Student: The target is deoxyuridine 5'-triphosphate nucleotidohydrolase: MTSETVAPDNSTISSPPAKRVKTTTMEAPPTLQIKKLSEKGRLPTRGSEFAAGYDIYSAHDTTIPARGKALVDTDISMAVPAGTYGRIAPRSGLASKHFIDTGAGVIDADYRGQVKVLLFNHNDSDFQIKEGDRIAQLILERIYTPEVVEVQELEESVRGAGGFGSTG

The starting minibinder is: DPVLAEYSRPGGRRRYRELLRVDRRYRREHGDDEEIEEGLSPSQRRFYEAMKRAAEEEEAEEEAARRRRAQ

Co-folded model of the target and the binder:
């Protein structure tokens, strides 16, 4: 009769109990969701279980002019997991052997446009990209985005404003 | 902005300057790159605008140096 204190199930149930939140993350690591925008889109892949980045593939043949630049389509879009952002970084072989660099490309967690890769060619000859080539890597980096609050004063810290000036 | 901060790290300024050189050459040879600009994501656009501003500053600095040497 008065065991309703033990019937929190009532409140829990009516409101989707931890339900949702529970299905939760801990849980499952977040996924990198990919949408192919054409049949030429390819899923990013890791070279090994411990690879830091995912290979990103070109959807088209493209020439990067000598000492020039090009914006290369991937024909994919993605949902980068909340709490991370995606960073488009050079592939080591492409950079070291062919002198191709990326323009920095951050993919925010809410960006749903096509992922495009801005490439710069530091070589004196044109560089040919073929459909299906790996043109960059995607690295997912965890970030904290806490609420910003204005304060009138900051607590002092060991470094303070002149921390670097102290002998180290 | 993580994209811009990458180029402030050690070695990042050199890399950024190299990208600026490529960008300036491309523009001289191909004119405006409106098609590329239209395709940029918001973060790529911020990077691209930072590059354009840096190139303008570099050109202004080079021009000022030429004038000082001529005097």

Tutor: All structures here, and all verdicts on whether binding rises, falls or holds, are computed rather than measured.

Student: What does p.Val3Arg do to the binder?

Tutor: Predicted binding is weaker. Val3, in the opening loop, rests against the target's Ala104 and Val106, whereas arginine only grazes Val106. A long, charged side chain probably suits this nonpolar patch poorly. The starting sequence remains the working design.

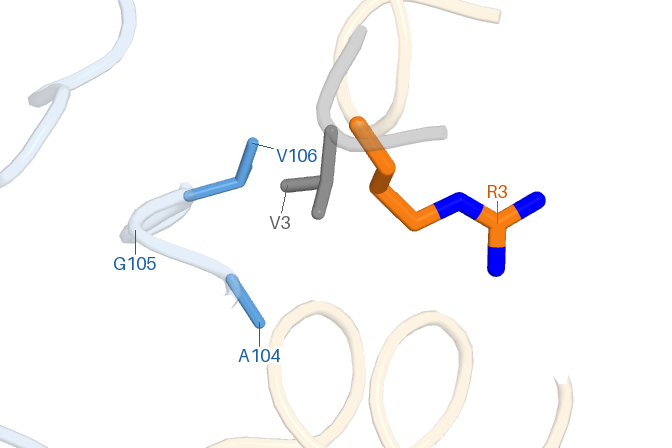
Position 3 in p.Val3Arg, with the old side chain gray, the new one orange and target residues Ala104, Gly105 and Val106 blue. In every panel, a dashed line is a polar contact in that particular model; the text follows the consensus of the predictions, so the two can differ.

Student: And p.Leu40Ile?

Tutor: It is predicted to bind far worse. The binder's loop residue Leu40 lies against the target's Leu71, and with isoleucine no reliable complex emerges. Both are hydrophobic, so branching nearer the backbone may be what spoils the fit.

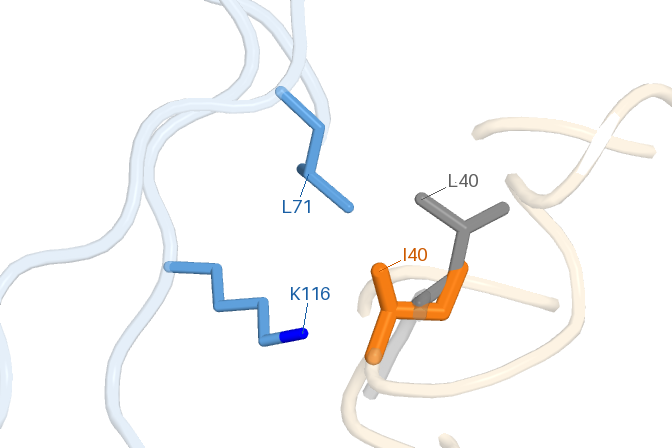
The p.Leu40Ile substitution beside target residues Leu71 and Lys116.

Student: What about p.Leu19Phe/p.His30Ser?

Tutor: This mutant underperforms badly in silico and has no dependable placement. In helix 2, Leu19 touches the target's Asp101 and Phe120, while His30 makes no lasting contact. The phenyl ring might be too bulky, but the two effects cannot be separated.

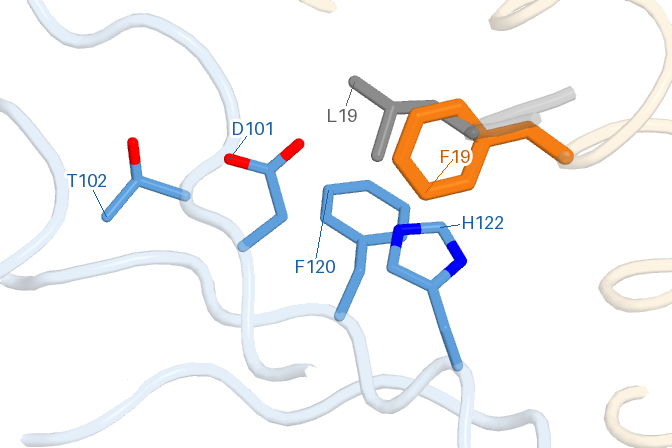
The p.Leu19Phe substitution, overlaid on the earlier pose, near target Asp101, Thr102, Phe120 and His122.

Student: How does p.Pro42Ala fare?

Tutor: The modelled interaction gets weaker. Pro42, at the start of helix 4, leans on the target's Tyr111, as proline rings often do with aromatics. Alanine loses that contact, and the binder's Ile36 also leaves the target's Leu71.

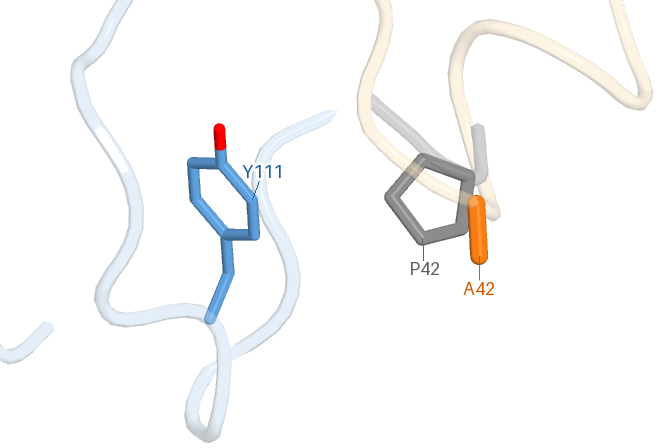
The p.Pro42Ala substitution beside the target's Tyr111.

Student: What happens with p.Val22Gln/p.Glu56Leu?

Tutor: Predicted binding is stronger, and this becomes the working design. Val22, in helix 2, sat against the target's Arg67, Gly68, Phe120 and His122. Glutamine still touches Arg67 and His122, and adds hydrogen bonds to His122 and the backbone of Arg67 and Asn121. An unfavorable approach between the binder's Arg25 and the target's Arg67 also disappears. Neither residue at 56, in helix 4, steadily touches the target, so glutamine is the likelier contributor, though it is not isolated here.

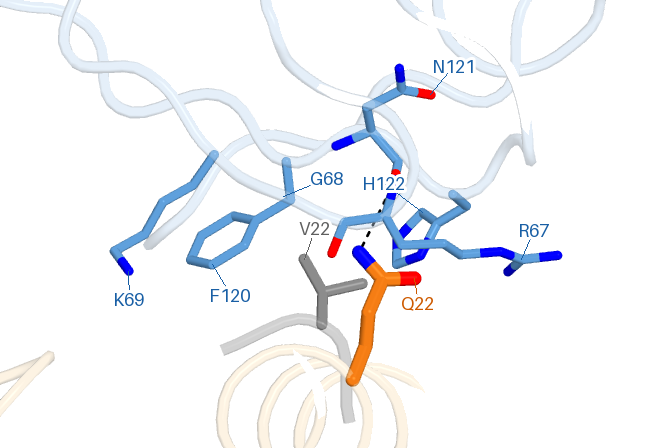
The p.Val22Gln substitution among target residues Arg67, Gly68, Phe120, Asn121 and His122.

Student: And p.Leu40Lys/p.Ser41Gly?

Tutor: The pair is predicted to diminish binding sharply, leaving no credible pose. These loop residues met the target's Leu71 and Tyr111, respectively. Lysine brings charge to a hydrophobic contact and glycine may loosen the loop; either could be responsible.

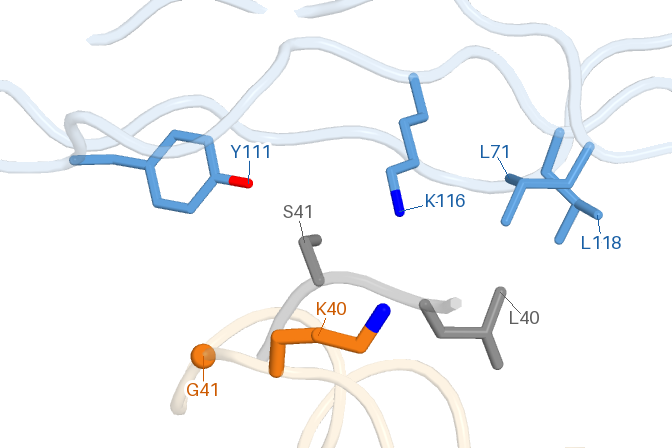
The p.Leu40Lys/p.Ser41Gly substitutions, overlaid on the earlier pose, near target Leu71, Tyr111, Lys116 and Leu118.

Student: What comes of p.Val3Met/p.Tyr48Glu?

Tutor: Predicted binding is much weaker, and the docking is uncertain. Val3 touched the target's Val106, while Tyr48, in helix 4, both lay along the target's Lys69 and hydrogen-bonded to it. Glutamate offers a complementary charge but no ring, which may matter, although methionine could share the blame.

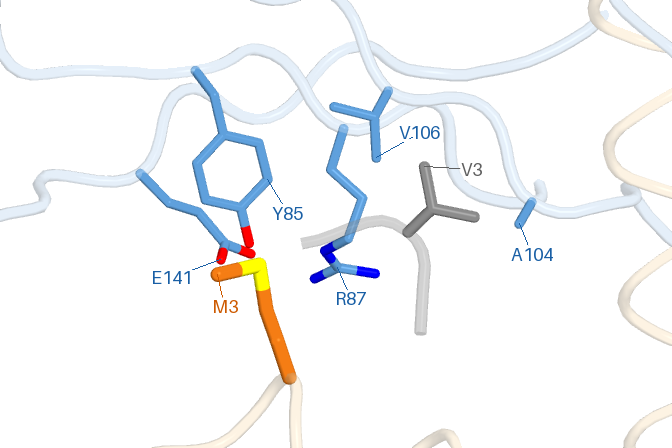
The p.Val3Met substitution, overlaid on the earlier pose, near target Tyr85, Arg87, Ala104, Val106 and Glu141.

Student: How about p.Arg15Lys?

Tutor: Predicted binding is essentially unchanged. At this helix 2 position, lysine keeps arginine's packing and salt bridge with the target's Asp101 but drops its hydrogen bond to the Thr102 backbone. That bond seems dispensable while the positive charge remains. The working design keeps Arg15.

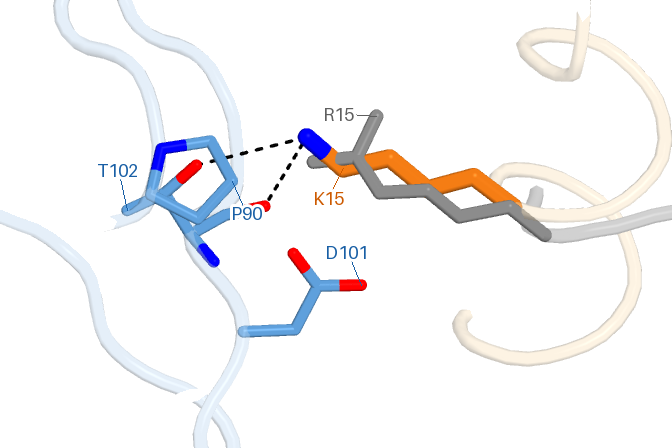
The p.Arg15Lys substitution near target residues Pro90, Asp101 and Thr102.

Student: And p.Ile36Ala?

Tutor: The modelled interaction gets far weaker. Ile36, in helix 3, covers the target's Lys69, Ala70 and Leu71. Alanine's methyl group presumably cannot span that surface, and the mutant finds no convincing position.

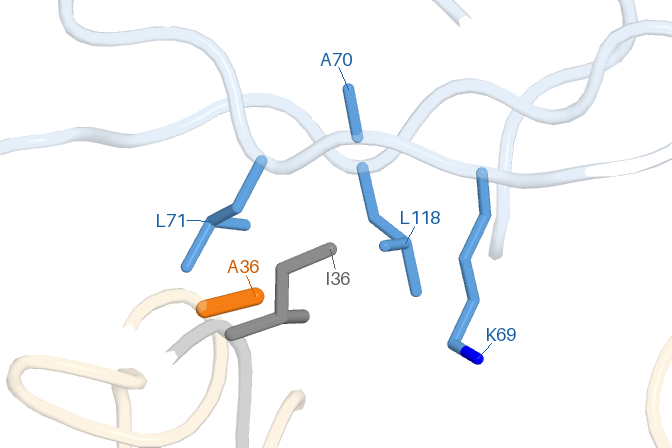
The p.Ile36Ala substitution near target residues Lys69, Ala70, Leu71 and Leu118.

Student: What does p.Gln22Leu do?

Tutor: It is predicted to bind much worse. Leucine touches the target's Arg67, Gly68 and His122 but cannot make glutamine's hydrogen bonds. The binder's Glu6 also loses its salt bridge to the target's Arg87, and the binder's Asp23 leaves the target's Phe120. This suggests that the amide does more than fill space.

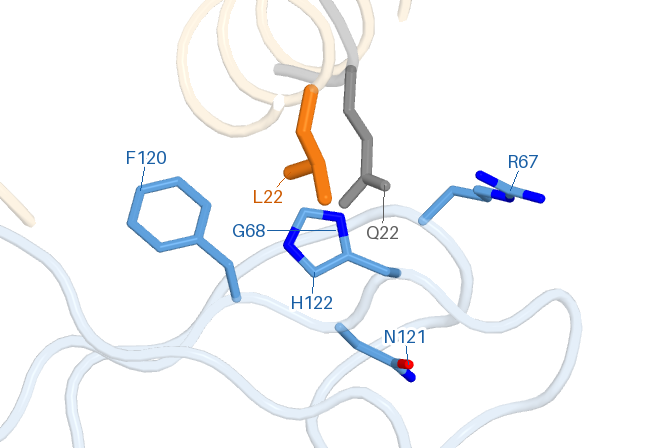
The p.Gln22Leu substitution among target residues Arg67, Gly68, Phe120, Asn121 and His122.

Student: What about p.Leu19Ile?

Tutor: It outperforms the working design by a wide margin in silico and replaces it. Isoleucine touches the same target residues as leucine, Asp101 and Phe120. Elsewhere, the binder's Phe47 gains contact with the target's Leu118 and Phe120, and the binder's Glu18 with the target's His122. The new shape may let helices 2 and 4 settle more snugly, though position 19's own contacts do not explain the gain.

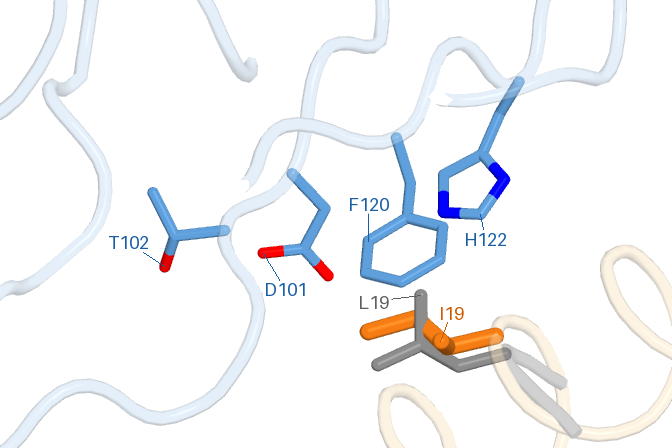
The p.Leu19Ile substitution near target residues Asp101, Thr102, Phe120 and His122.

Student: And p.Gln22Glu/p.Gly39Gln?

Tutor: Predicted binding is weaker. Glu22 forms a salt bridge with the target's Arg67 and still touches His122, but glutamine's hydrogen bonds are gone. In helix 3, Gln39 hydrogen-bonds to the target's Lys116, as the glycine backbone did. The binder's Tyr7 also loses its bond to the target's Thr102 backbone. The salt bridge may be a poor trade, but both substitutions could contribute.

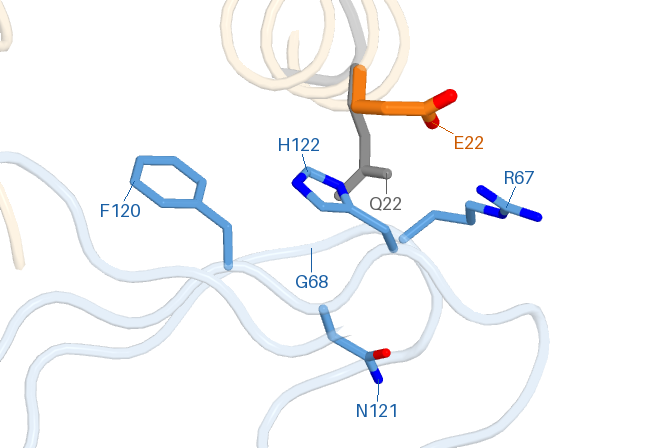
The p.Gln22Glu substitution among target residues Arg67, Gly68, Phe120, Asn121 and His122.

Student: How does p.Arg15Gln/p.Gln22Leu do?

Tutor: It underperforms severely in silico, with no trustworthy pose. It removes both the charge that pairs with the target's Asp101 and the amide at 22. Leu22 was already very costly alone, so this says little about Gln15.

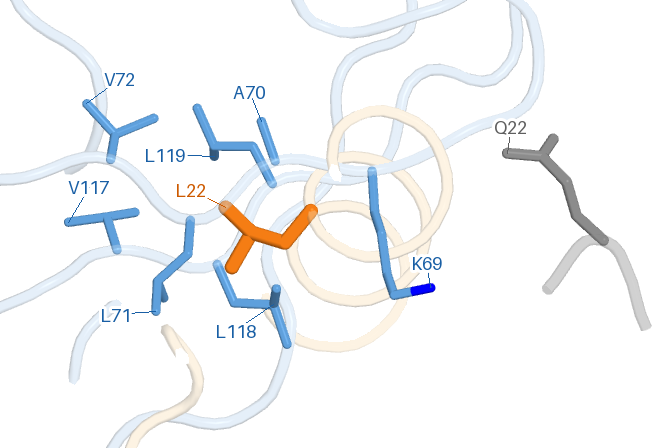
The p.Gln22Leu substitution, with the mutant overlaid on the earlier pose, and target residues including Lys69, Leu71 and Leu118.

Student: What happens with p.Glu18Lys/p.Met51Val?

Tutor: They are predicted to boost binding and join the working design. In helix 2, Lys18 rests on the target's His122 as glutamate did. In helix 4, Met51 only brushed the target's Phe120, and valine has no steady partner. The binder's Ile19 and Asp23 lose packing with the target's Asp101 and Lys69, respectively. These contacts do not explain the improvement, and neither substitution can be credited alone.

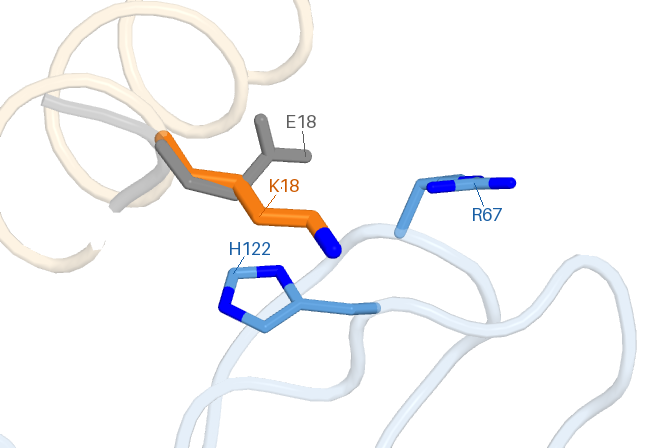
The p.Glu18Lys substitution beside target residues Arg67 and His122.

Student: And p.Ile36Glu/p.Gln44Glu?

Tutor: The modelled interaction gets much weaker, and no reliable arrangement appears. Glu36 puts charge where isoleucine covered the target's Lys69, Ala70 and Leu71. Gln44, in helix 4, hydrogen-bonded to the target's Lys116 backbone, and glutamate lacks its donor group. Either change could hurt.

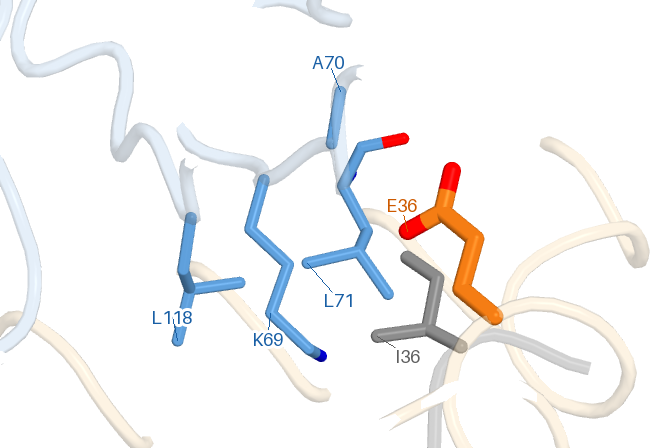
The p.Ile36Glu substitution, overlaid on the earlier pose, near target Lys69, Ala70, Leu71 and Leu118.

Student: What about p.Ile36Lys/p.Phe47Ile?

Tutor: This mutant is predicted to bind far worse, with its placement unresolved. Lys36 would bring positive charge beside the target's Lys69. Phe47, in helix 4, spread over the target's Gly103, Ala104, Leu118 and Phe120, a surface isoleucine may be too small to cover. Their separate costs are unknown.

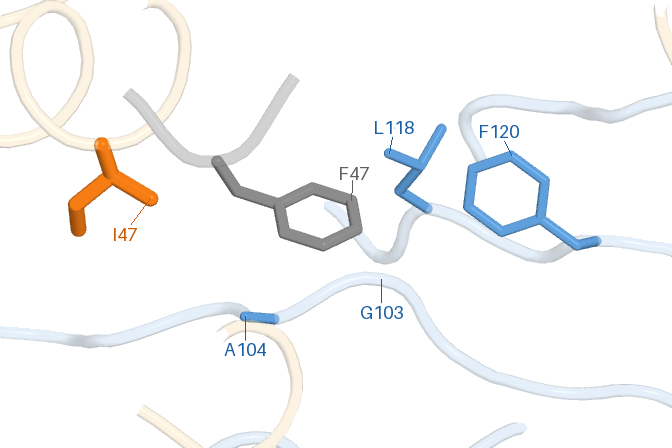
The p.Phe47Ile substitution, overlaid on the earlier pose, near target Gly103, Ala104, Leu118 and Phe120.

Student: Which design comes out best?

Tutor: The one carrying p.Glu18Lys/p.Leu19Ile/p.Val22Gln/p.Met51Val/p.Glu56Leu. Its predicted binding is far stronger than the starting design's, and its interface is modelled with confidence.

Its sequence is: DPVLAEYSRPGGRRRYRKILRQDRRYRREHGDDEEIEEGLSPSQRRFYEAVKRAALEEEAEEEAARRRRAQ

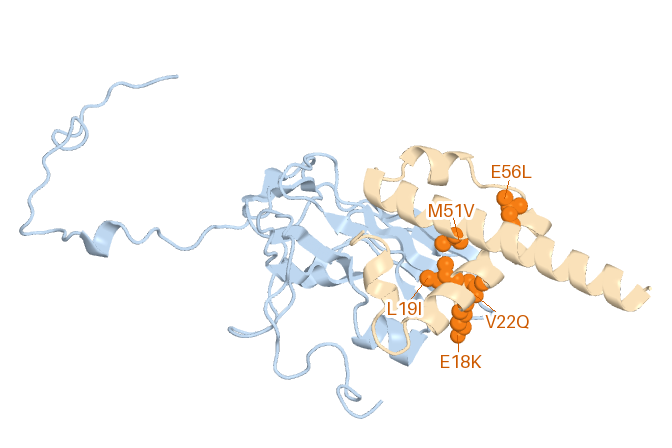
The final complex, with the target pale blue, the binder pale orange and side chains that differ from the start as orange spheres.

Student: So what does this target want from a binder?

Tutor: The predictions favor closely fitted hydrophobic side chains over its strands: the binder's Ile19 against the target's Phe120, Ile36 against Lys69 through Leu71, and Leu40 against Leu71 and Leu118. Shape matters, since isoleucine is preferred at 19 and leucine at 40. The binder's aromatic Phe47 and Tyr48 cover the target's Phe120 region and Lys69, though they are only changed in pairs with other substitutions.

Among polar contacts, the predictions favor a neutral amide at binder position 22, bonding to the target's Arg67, Asn121 and His122, and accept arginine or lysine at 15, opposite Asp101. The binder's Gln44 bonds to the target's Lys116 backbone, and its Glu6 and Asp23 pair with the target's Arg87 and Lys69.

They argue against arginine at binder position 3, leucine at 22, and alanine at 36 or 42. Charge at 36 or 40 also looks risky, although that evidence comes only from double mutants.